Student: The residue that catches my eye is a phenylalanine near the tip of this nanobody's third loop, set against a greasy patch of two helices. The target is the mRNA-degrading endonuclease RelE from Mucilaginibacter, the toxin half of a toxin-antitoxin pair. Here are the two chains, numbered straight along each sequence rather than by an antibody scheme.

Target sequence: MNNRVEVSPEFIRDIKPLAKKYHSLKESVDNLQRQLIENPFLGDSYGSGIFKVRLADKSKGGGKSGGVRVLYYHLEKTSTGIVILLTNIYTKSELGTISKKDAVKQLDDIIREYKSDNVVKNGW

Starting nanobody sequence: QVQLQESGGGLVQAGGSLRLSCAASGGTLSTYNSAWFRQAPGKAREFAAGIYGAGGVTDYEDSVKGRFTISRDNAKNTMYLQMNSLKPEDTAVYYCAAQEWPRLFWTSKTLKSAYWGKGTQVTVSS

In silico complex, binder last:
Amino acid sequence: MNNRVEVSPEFIRDIKPLAKKYHSLKESVDNLQRQLIENPFLGDSYGSGIFKVRLADKSKGGGKSGGVRVLYYHLEKTSTGIVILLTNIYTKSELGTISKKDAVKQLDDIIREYKSDNVVKNGW
Amino acid sequence: QVQLQESGGGLVQAGGSLRLSCAASGGTLSTYNSAWFRQAPGKAREFAAGIYGAGGVTDYEDSVKGRFTISRDNAKNTMYLQMNSLKPEDTAVYYCAAQEWPRLFWTSKTLKSAYWGKGTQVTVSS
């Protein structure tokens, strides 16, 4: 099984301001990517192939429950593994709460933007 | 041990265009997070544009967004930077860089472990 983790343009936009405020965030996200390769079902299922996982954020103090949340989606399931797409990253206090309904609503747009960038670069 | 070699630098008039290339050997670029950095005279080396993973999602520093386009040709194992509407402040040595996946961010720690090209000079005259 060769799972892999990809990032969406939406995730990149979400994380840039957060990484400036929360010094340990970059390391936590890199660790999450490694963990997801080993277990692509970490956290809670939101249905529709969407998952939420909580990250400990030492900058906020309060362990996993007080920290940062990441949404991800199983973009592809192949015979060799799962392609995991990171779709959002947020805190309750900074970016509000992304509800299950909101995550489902915006997923199509996030995937469309991701695939649009990928198609343009592969077209080269 | 991926090795990176830039080319395509030179002298160009303001408003002009250049295309930089970064050829990779000893590793497959699409399995790395890759970027162009630039260092103007008397300044720190700074991120200009990045291209991430197999999906090739891009990111740009604000001052180049809309003028520069990063791309990758996986068959040639080469990354490009198309630079349009060049300005004198774009004058710098341009470096290509690659860091092993799954590292997403270009931090001071990850910059030390990244693979770097030797750089190519871009000079934009007024």
């Amino acid at each position: 099984m060769n799972n892999r983790v990809e990032v969406s343009p939406e995730f990149i936009r979400d994380i840039k301001p957060l990484a400036k405020k929360y010094h340990s965030l970059k390391e936590s996200v890199d660790n999450l990517q490694r963990q997801l390769i080993e277990n692509p079902f970490l956290g809670d299922s939101y249905g529709s192939g969407i998952f939420k996982v909580r990250l400990a954020d030492k900058s906020k103090g309060g362990g996993k429950s007080g920290g940062v949340r990441v949404l991800y989606y199983h973009l592809e399931k192949t015979s060799t593994g799962i392609v995991i797409l990171l779709t959002n990253i947020y805190t309750k206090s900074e970016l509000g709460t992304i509800s299950k309904k909101d995550a489902v609503k915006q997923l199509d747009d996030i995937i469309r933007e991701y695939k649009s960038d990928n198609v343009v670069k592969n077209g080269w | 041990q991926v090795q990176l070699q830039e080319s395509g630098g030179g002298l160009v008039q303001a408003g002009g265009s250049l295309r930089l290339s970064c050829a990779a050997s000893g590793g497959t670029l699409s399995t790395y997070n890759s970027a162009w950095f630039r260092q103007a005279p008397g300044k720190a080396r700074e991120f200009a544009a990045g291209i991430y993973g197999a999906g090739g999602v891009t990111d740009y520093e604000d001052s180049v967004k809309g003028r520069f386009t990063i791309s990758r040709d996986n068959a040639k194992n080469t990354m490009y930077l198309q630079m349009n509407s060049l300005k004198p402040e774009d004058t710098a040595v341009y470096y290509c860089a690659a860091q092993e996946w799954p590292r997403l961010f270009w931090t001071s720690k990850t910059l030390k472990s990244a693979y770097w090209g030797k750089g190519t000079q871009v000079t934009v005259s007024s």

What holds them together at the outset?

Tutor: Every structure and binding effect we discuss is a computer's prediction, not a bench result, so whether any design really binds is unknown. In the starting model, your phenylalanine is the binder's Phe105, in CDR3, lying on the target's Ile15, Lys26 and Val29. Nearby in CDR3, Trp101 meets Val5 and Ile37, and Pro102 meets Gln33. In CDR2, Ala54 and Gly55 hydrogen-bond through their backbones to Glu6, Val57 rests on Val7, Pro9 and Tyr114, and Asp59 forms a salt bridge with Lys16. The starting sequence is the first parent sequence.

Student: Is predicted binding gained or reduced with threonine in place of Ser34, serine in place of Gly56 and arginine in place of Trp101?

Tutor: Reduced, and plainly so; the parent sequence stays. Ser34, in CDR1, and Gly56, in CDR2, have no steady target contact to lose. Trp101 does: it packs on the target's Val5 and Ile37 and hydrogen-bonds to Val5's backbone. The changed complex has no reliable predicted pose, so the new contacts can't be read. A charged arginine probably suits those greasy neighbours less well than an aromatic ring, though three changes came together.

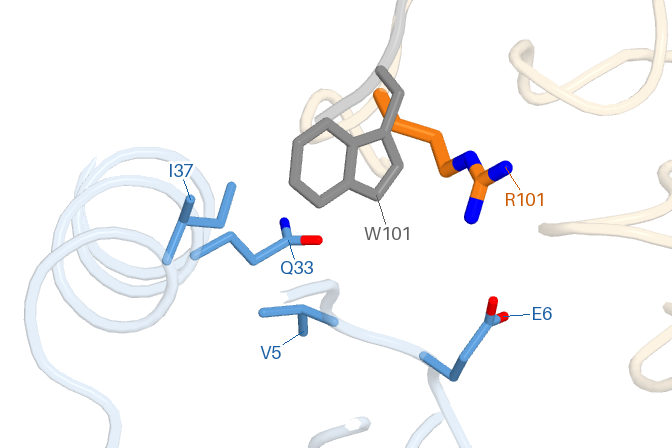
Arginine in place of the binder's Trp101, laid onto the earlier pose, near the target's Val5, Gln33 and Ile37; the old side chain is gray, the new one orange and the target's residues blue. In every panel, a dashed line is a polar contact in that particular model; the text follows the consensus of the predictions, so the two can differ.

Student: What is the expected outcome, relative to the parent sequence, of threonine in place of Gly53, leucine in place of Gly56 and histidine in place of Pro102?

Tutor: Likely impaired, by a plain margin, so none of the three is kept. Pro102, in CDR3, packs on the target's Gln33 and hydrogen-bonds to it through its backbone. In CDR2, Gly53 only grazes Glu6 and Gly56 has no steady contact. The prediction gives no dependable placement for the replacements. All three are bulkier than what they replace, which may crowd the interface, but the contacts don't show which one matters.

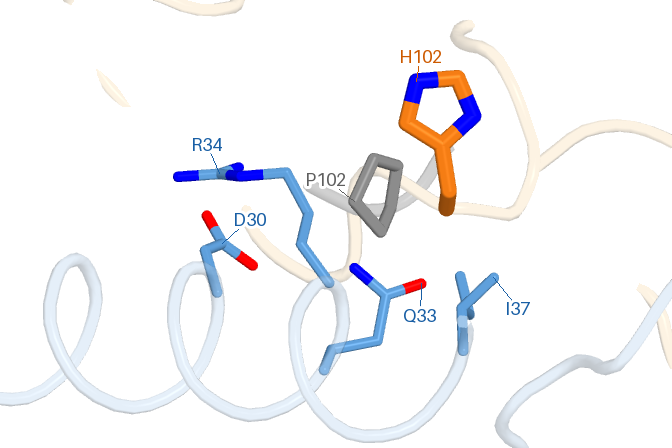
Histidine in place of the binder's Pro102, near the target's Asp30, Gln33, Arg34 and Ile37.

Student: Might the design with tyrosine in place of Phe105 be expected to bind the target more poorly?

Tutor: Yes, poorer binding is predicted, and the parent sequence stands. Phe105 packs on the target's Ile15, Lys26 and Val29. With tyrosine, the model is no longer sure how the chains dock. This is a single change that keeps the ring and adds a hydroxyl, so the likely problem is a polar group brought to a largely greasy patch.

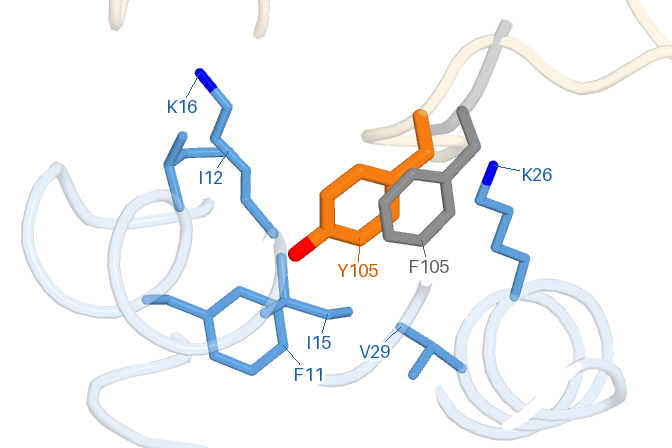
Tyrosine in place of the binder's Phe105, laid onto the earlier pose, near the target's Ile15, Lys26 and Val29.

Student: Does the design with tyrosine in place of Ala54, glutamine in place of Val57 and methionine in place of Trp101 bind more or less avidly than the parent sequence?

Tutor: Less avidly, according to the prediction, and the changes are dropped. Ala54 hydrogen-bonds to the target's Glu6 through its backbone, Val57 packs on Val7, Pro9 and Tyr114, and Trp101 covers Val5 and Ile37. No trustworthy pose shows what replaces those contacts. Polar glutamine is a doubtful match for Val57's mostly greasy surroundings, but the loss can't be pinned on any one change.

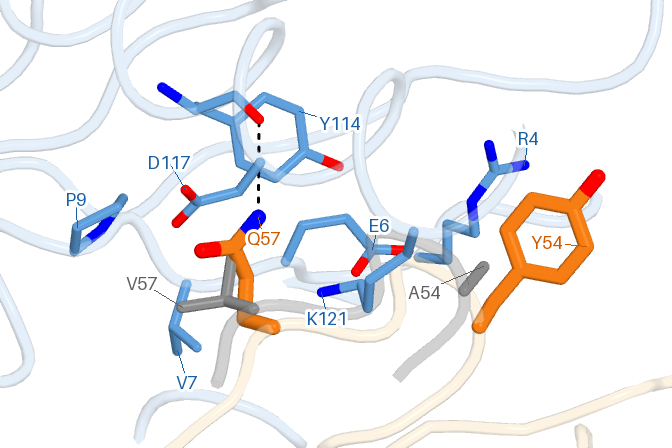
Glutamine in place of the binder's Val57 and tyrosine in place of its Ala54, near the target's Glu6, Val7, Pro9 and Tyr114.

Student: Would aspartate in place of Phe105 disrupt binding to the target?

Tutor: Yes, predicted binding is disrupted, by a plain margin; the phenylalanine remains. It is the residue lying on the target's Ile15, Lys26 and Val29, and the aspartate version yields no clear docking. Aspartate could in principle attract Lys26, but that apparently doesn't make up for losing a large greasy ring beside Ile15 and Val29.

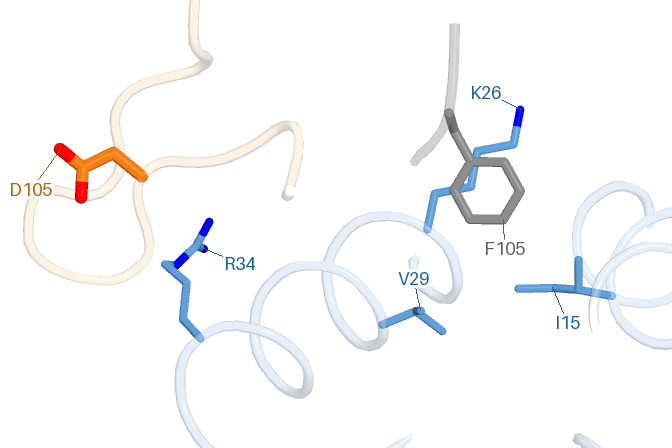
Aspartate in place of the binder's Phe105, laid onto the earlier pose, near the target's Ile15, Lys26, Val29 and Arg34.

Student: Summarise the binding consequence of phenylalanine in place of Tyr52, arginine in place of Gly55 and glutamine in place of Phe105.

Tutor: Strongly reduced binding, as modelled, and the parent sequence is unchanged. Tyr52 packs on the target's Ile12, Gly55 hydrogen-bonds to Glu6 through its backbone, and Phe105 sits on Ile15, Lys26 and Val29. The new complex can't be placed with confidence. Glutamine gives up Phe105's aromatic surface for a polar group, a plausible contributor, though the trio can't be separated.

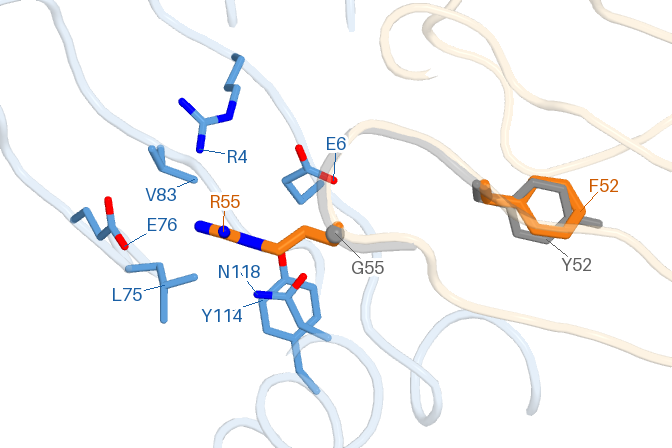
Arginine in place of the binder's Gly55 and phenylalanine in place of its Tyr52, laid onto the earlier pose, near the target's Glu6 and Tyr114.

Student: Is predicted binding gained or reduced with tryptophan in place of Val57?

Tutor: Reduced, plainly, so Val57 stays. This valine, in CDR2, packs on the target's Val7, Pro9 and Tyr114. With tryptophan there, the predicted docking becomes uncertain. Tryptophan is greasy too, so size is the likelier difficulty: its double ring is far bulkier than valine's small side chain.

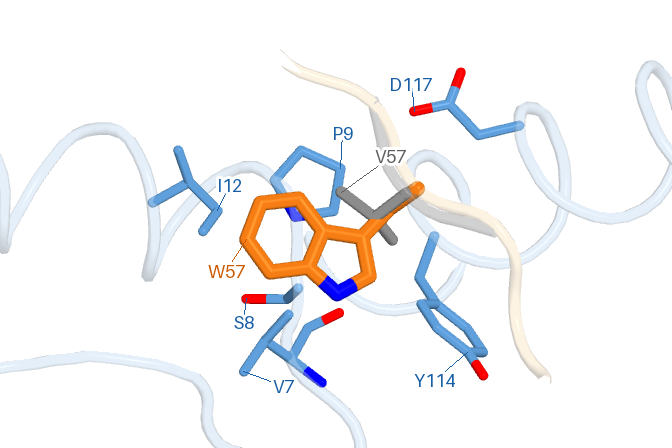
Tryptophan in place of the binder's Val57, laid onto the earlier pose, near the target's Val7, Pro9 and Tyr114.

Student: What is the expected outcome, relative to the parent sequence, of asparagine in place of Arg103?

Tutor: Likely improved, by a plain margin, and this design becomes the new parent sequence. Arg103, in CDR3, only brushes the target's Asp30. Asn103 hydrogen-bonds to the target's Arg34. Around it, Tyr52 gains packing on Val7, Leu104 on Gln33 and Phe105 on Phe11, while Trp101 loses its contacts with Val5. A neutral, polar side chain probably sits more easily by Arg34 than another positive charge.

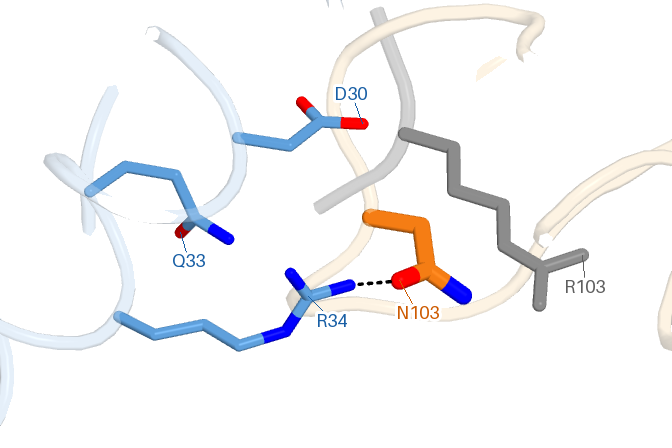
Asparagine in place of the binder's Arg103, near the target's Asp30, Gln33 and Arg34.

Student: Might the design with serine in place of Gly53, phenylalanine in place of Gly55 and threonine in place of Phe105 be expected to bind more poorly?

Tutor: Yes, much poorer binding is predicted, and the Asn103 parent sequence is retained. There, Phe105 packs on the target's Phe11, Ile12, Ile15, Lys26, Val29 and Asp30, with a backbone hydrogen bond to Asp30. Gly53 and Gly55 make only light contact with Glu6, and Gly55 also with Tyr114. The changed version has no settled pose. Threonine is too small to replace a phenylalanine's surface, which may explain part of the drop.

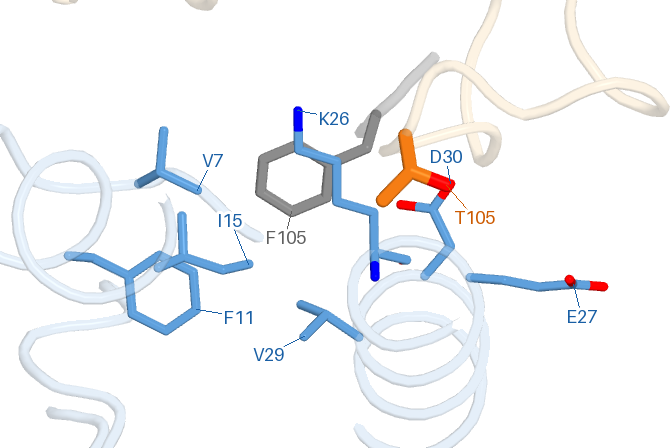
Threonine in place of the binder's Phe105, laid onto the earlier pose, near the target's Phe11, Ile15, Lys26, Val29 and Asp30.

Student: Does the design with alanine in place of Asn103 bind more or less avidly than the parent sequence?

Tutor: Less avidly, by a plain predicted margin; Asn103 is kept. Its hydrogen bond to the target's Arg34 disappears, and Ala103 just skims Asp30. Leu104 also loses its packing on Gln33, and Phe105 loses Phe11 and its backbone hydrogen bond to Asp30. Alanine is neutral but has no polar group to offer Arg34, so removing arginine's charge is probably not enough by itself.

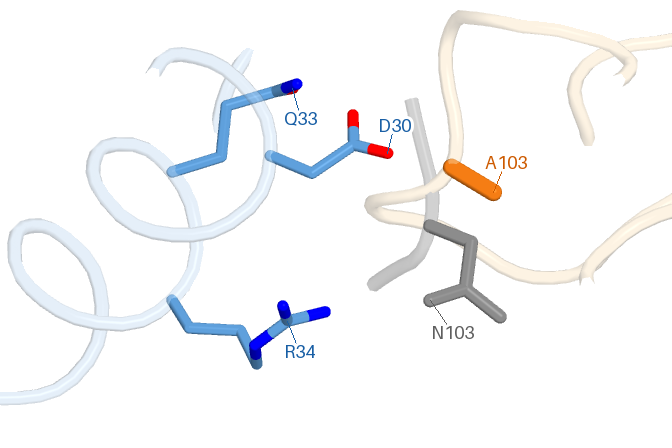
Alanine in place of the binder's Asn103, near the target's Asp30, Gln33 and Arg34.

Student: Would alanine in place of Gly53 disrupt binding to the target?

Tutor: Yes, the prediction shows a large loss, and Gly53 stays. That is striking, because Gly53 makes only slight contact with the target's Glu6, and the alanine version gives no pose to inspect. The contacts don't explain the size of the effect. Perhaps even one added methyl group is unwelcome in this part of CDR2.

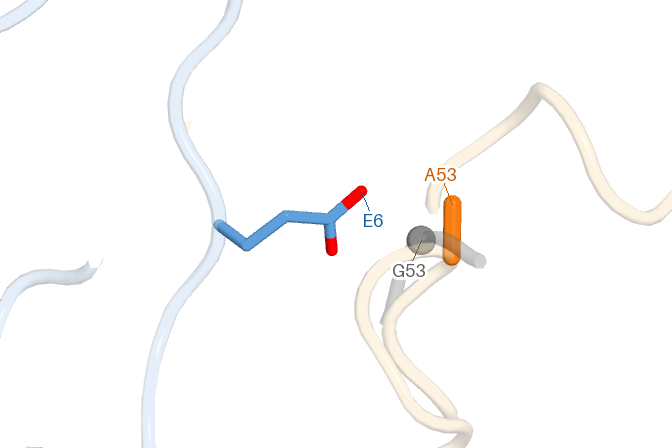
Alanine in place of the binder's Gly53, laid onto the earlier pose, near the target's Glu6.

Student: Summarise the binding consequence of serine in place of Gly55, tryptophan in place of Val57 and glutamine in place of Phe105.

Tutor: Greatly reduced binding, by prediction, so the parent sequence holds. Val57 now packs on the target's Ser8, Pro9 and Tyr114, Phe105 keeps its broad contact with both helices, and Gly55 lightly meets Glu6 and Tyr114. The model finds no firm arrangement for the replacements. A bulky ring at 57 and a polar chain at 105 both look ill matched, but their shares can't be told apart.

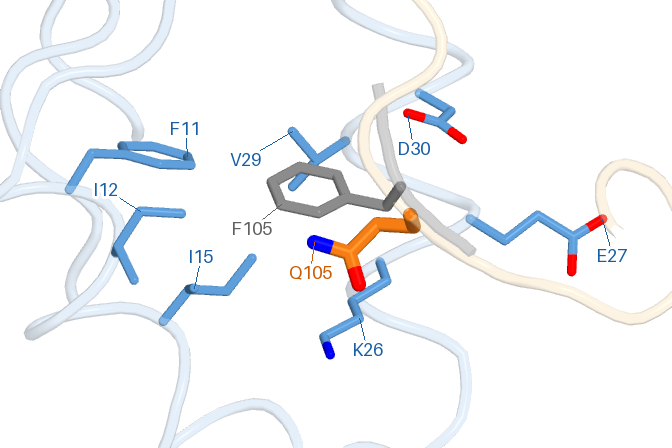
Glutamine in place of the binder's Phe105, laid onto the earlier pose, near the target's Phe11, Ile15, Lys26, Val29 and Asp30.

Student: Is predicted binding gained or reduced with phenylalanine in place of Trp101, aspartate in place of Thr107 and glutamate in place of Lys109?

Tutor: Gained, by a large margin, and all three changes join Asn103 in the new parent sequence. Trp101 packs on the target's Arg4 and Ile37; Phe101 packs on Val5, Gln33 and Ile37. Asp107 still packs on Lys26, now with an opposite charge that may help. Glu109 has no steady contact. The whole pose shifts: framework residues Ser71 and Arg72 reach the target's tail at Val119 and Lys121, while hydrogen bonds from Tyr60 to Lys16, Asn103 to Arg34 and Leu104 to Asp30 are lost. No single change can claim the gain.

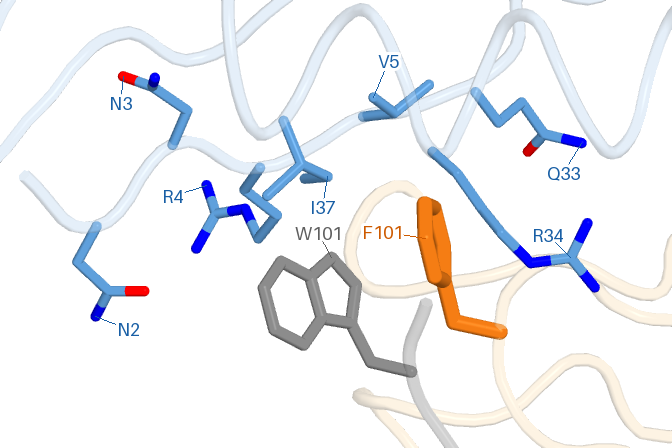
Phenylalanine in place of the binder's Trp101, near the target's Arg4, Val5, Gln33 and Ile37.

Student: What is the expected outcome, relative to the parent sequence, of phenylalanine in place of Thr58?

Tutor: Likely impaired, and by a large margin, so Thr58 remains. Thr58, in CDR2, packs on the target's Val119. Phe58 covers Val119 and Lys121, yet Ser71 loses its packing on Val119 and Arg72 its backbone pairing with Val119 and Lys121. The larger ring probably crowds the framework away from the tail.

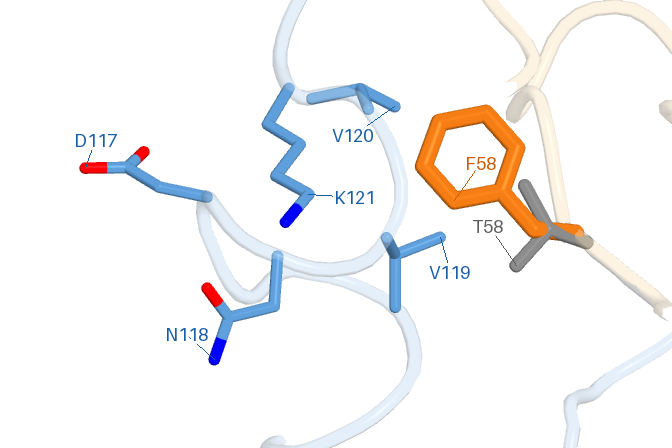
Phenylalanine in place of the binder's Thr58, near the target's Val119, Val120 and Lys121.

Student: Might the design with leucine in place of Val57, serine in place of Phe101 and glutamate in place of Phe105 be expected to bind more poorly?

Tutor: Yes, far poorer binding is predicted, and the parent sequence is untouched. Val57 packs on the target's Ser8, Pro9 and Tyr114, Phe101 on Val5, Gln33 and Ile37, and Phe105 on Ile15, Ala19, Lys26 and Val29. The altered complex has no well-defined pose. Losing two aromatic rings to polar side chains is a likely cause, though leucine's part is unknown.

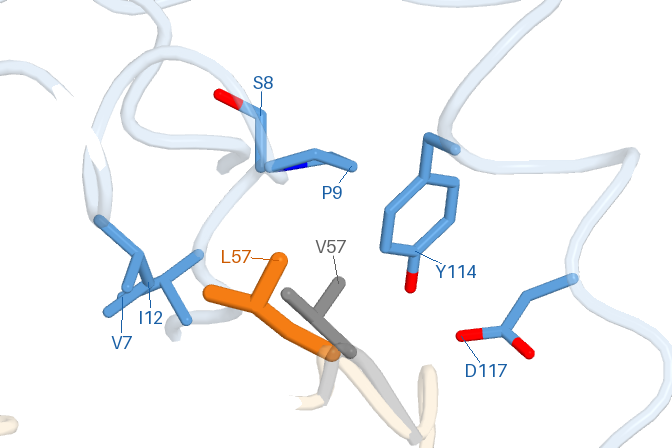
Leucine in place of the binder's Val57, laid onto the earlier pose, near the target's Val7, Ser8, Pro9 and Tyr114.

Student: Which design is the overall best, then?

Tutor: The one carrying Phe101, Asn103, Asp107 and Glu109, predicted to bind far better than the start.

Final nanobody sequence: QVQLQESGGGLVQAGGSLRLSCAASGGTLSTYNSAWFRQAPGKAREFAAGIYGAGGVTDYEDSVKGRFTISRDNAKNTMYLQMNSLKPEDTAVYYCAAQEFPNLFWDSETLKSAYWGKGTQVTVSS

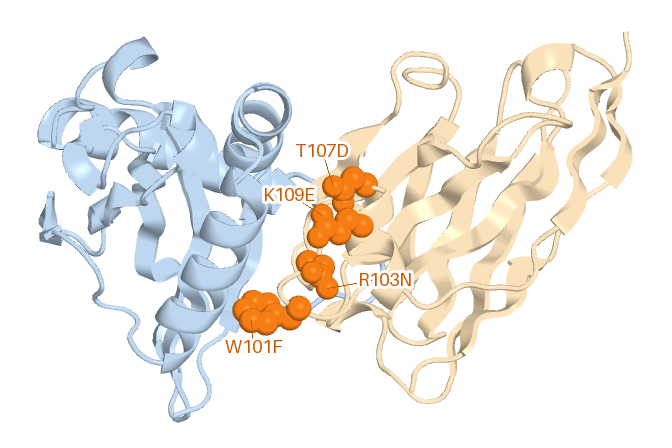
The whole final complex, with the target pale blue, the binder pale orange and the side chains that differ from the start as orange spheres.

Student: What does this target want from a binder?

Tutor: The predictions favor a greasy aromatic anchor first. Position 105 needs phenylalanine against Ile15, Ala19, Lys26 and Val29: tyrosine and aspartate each fail alone, and glutamine, threonine and glutamate appear only in losing combinations. Position 101 seems to want an aromatic ring near Val5 and Ile37, with phenylalanine in the best design, but every test there came with other changes.

In CDR2, keep Val57 compact and greasy; tryptophan alone is too much. Keep Gly53, where even alanine costs dearly, and treat Gly55 cautiously, since its replacements were never tested alone. Its backbone and Ala54's both bond to Glu6. Asp59 supplies a negative charge for Lys16, and Asp107 may do the same for Lys26.

At position 103, asparagine is favored over both arginine and alanine, even though its bond to Arg34 is absent from the final pose. Finally, leave room for the target's tail: a small Thr58 lets framework residues 71 to 75 line up along Val119 to Asn122. Avoid bulk there, and avoid polar or charged side chains where the helices offer a greasy surface.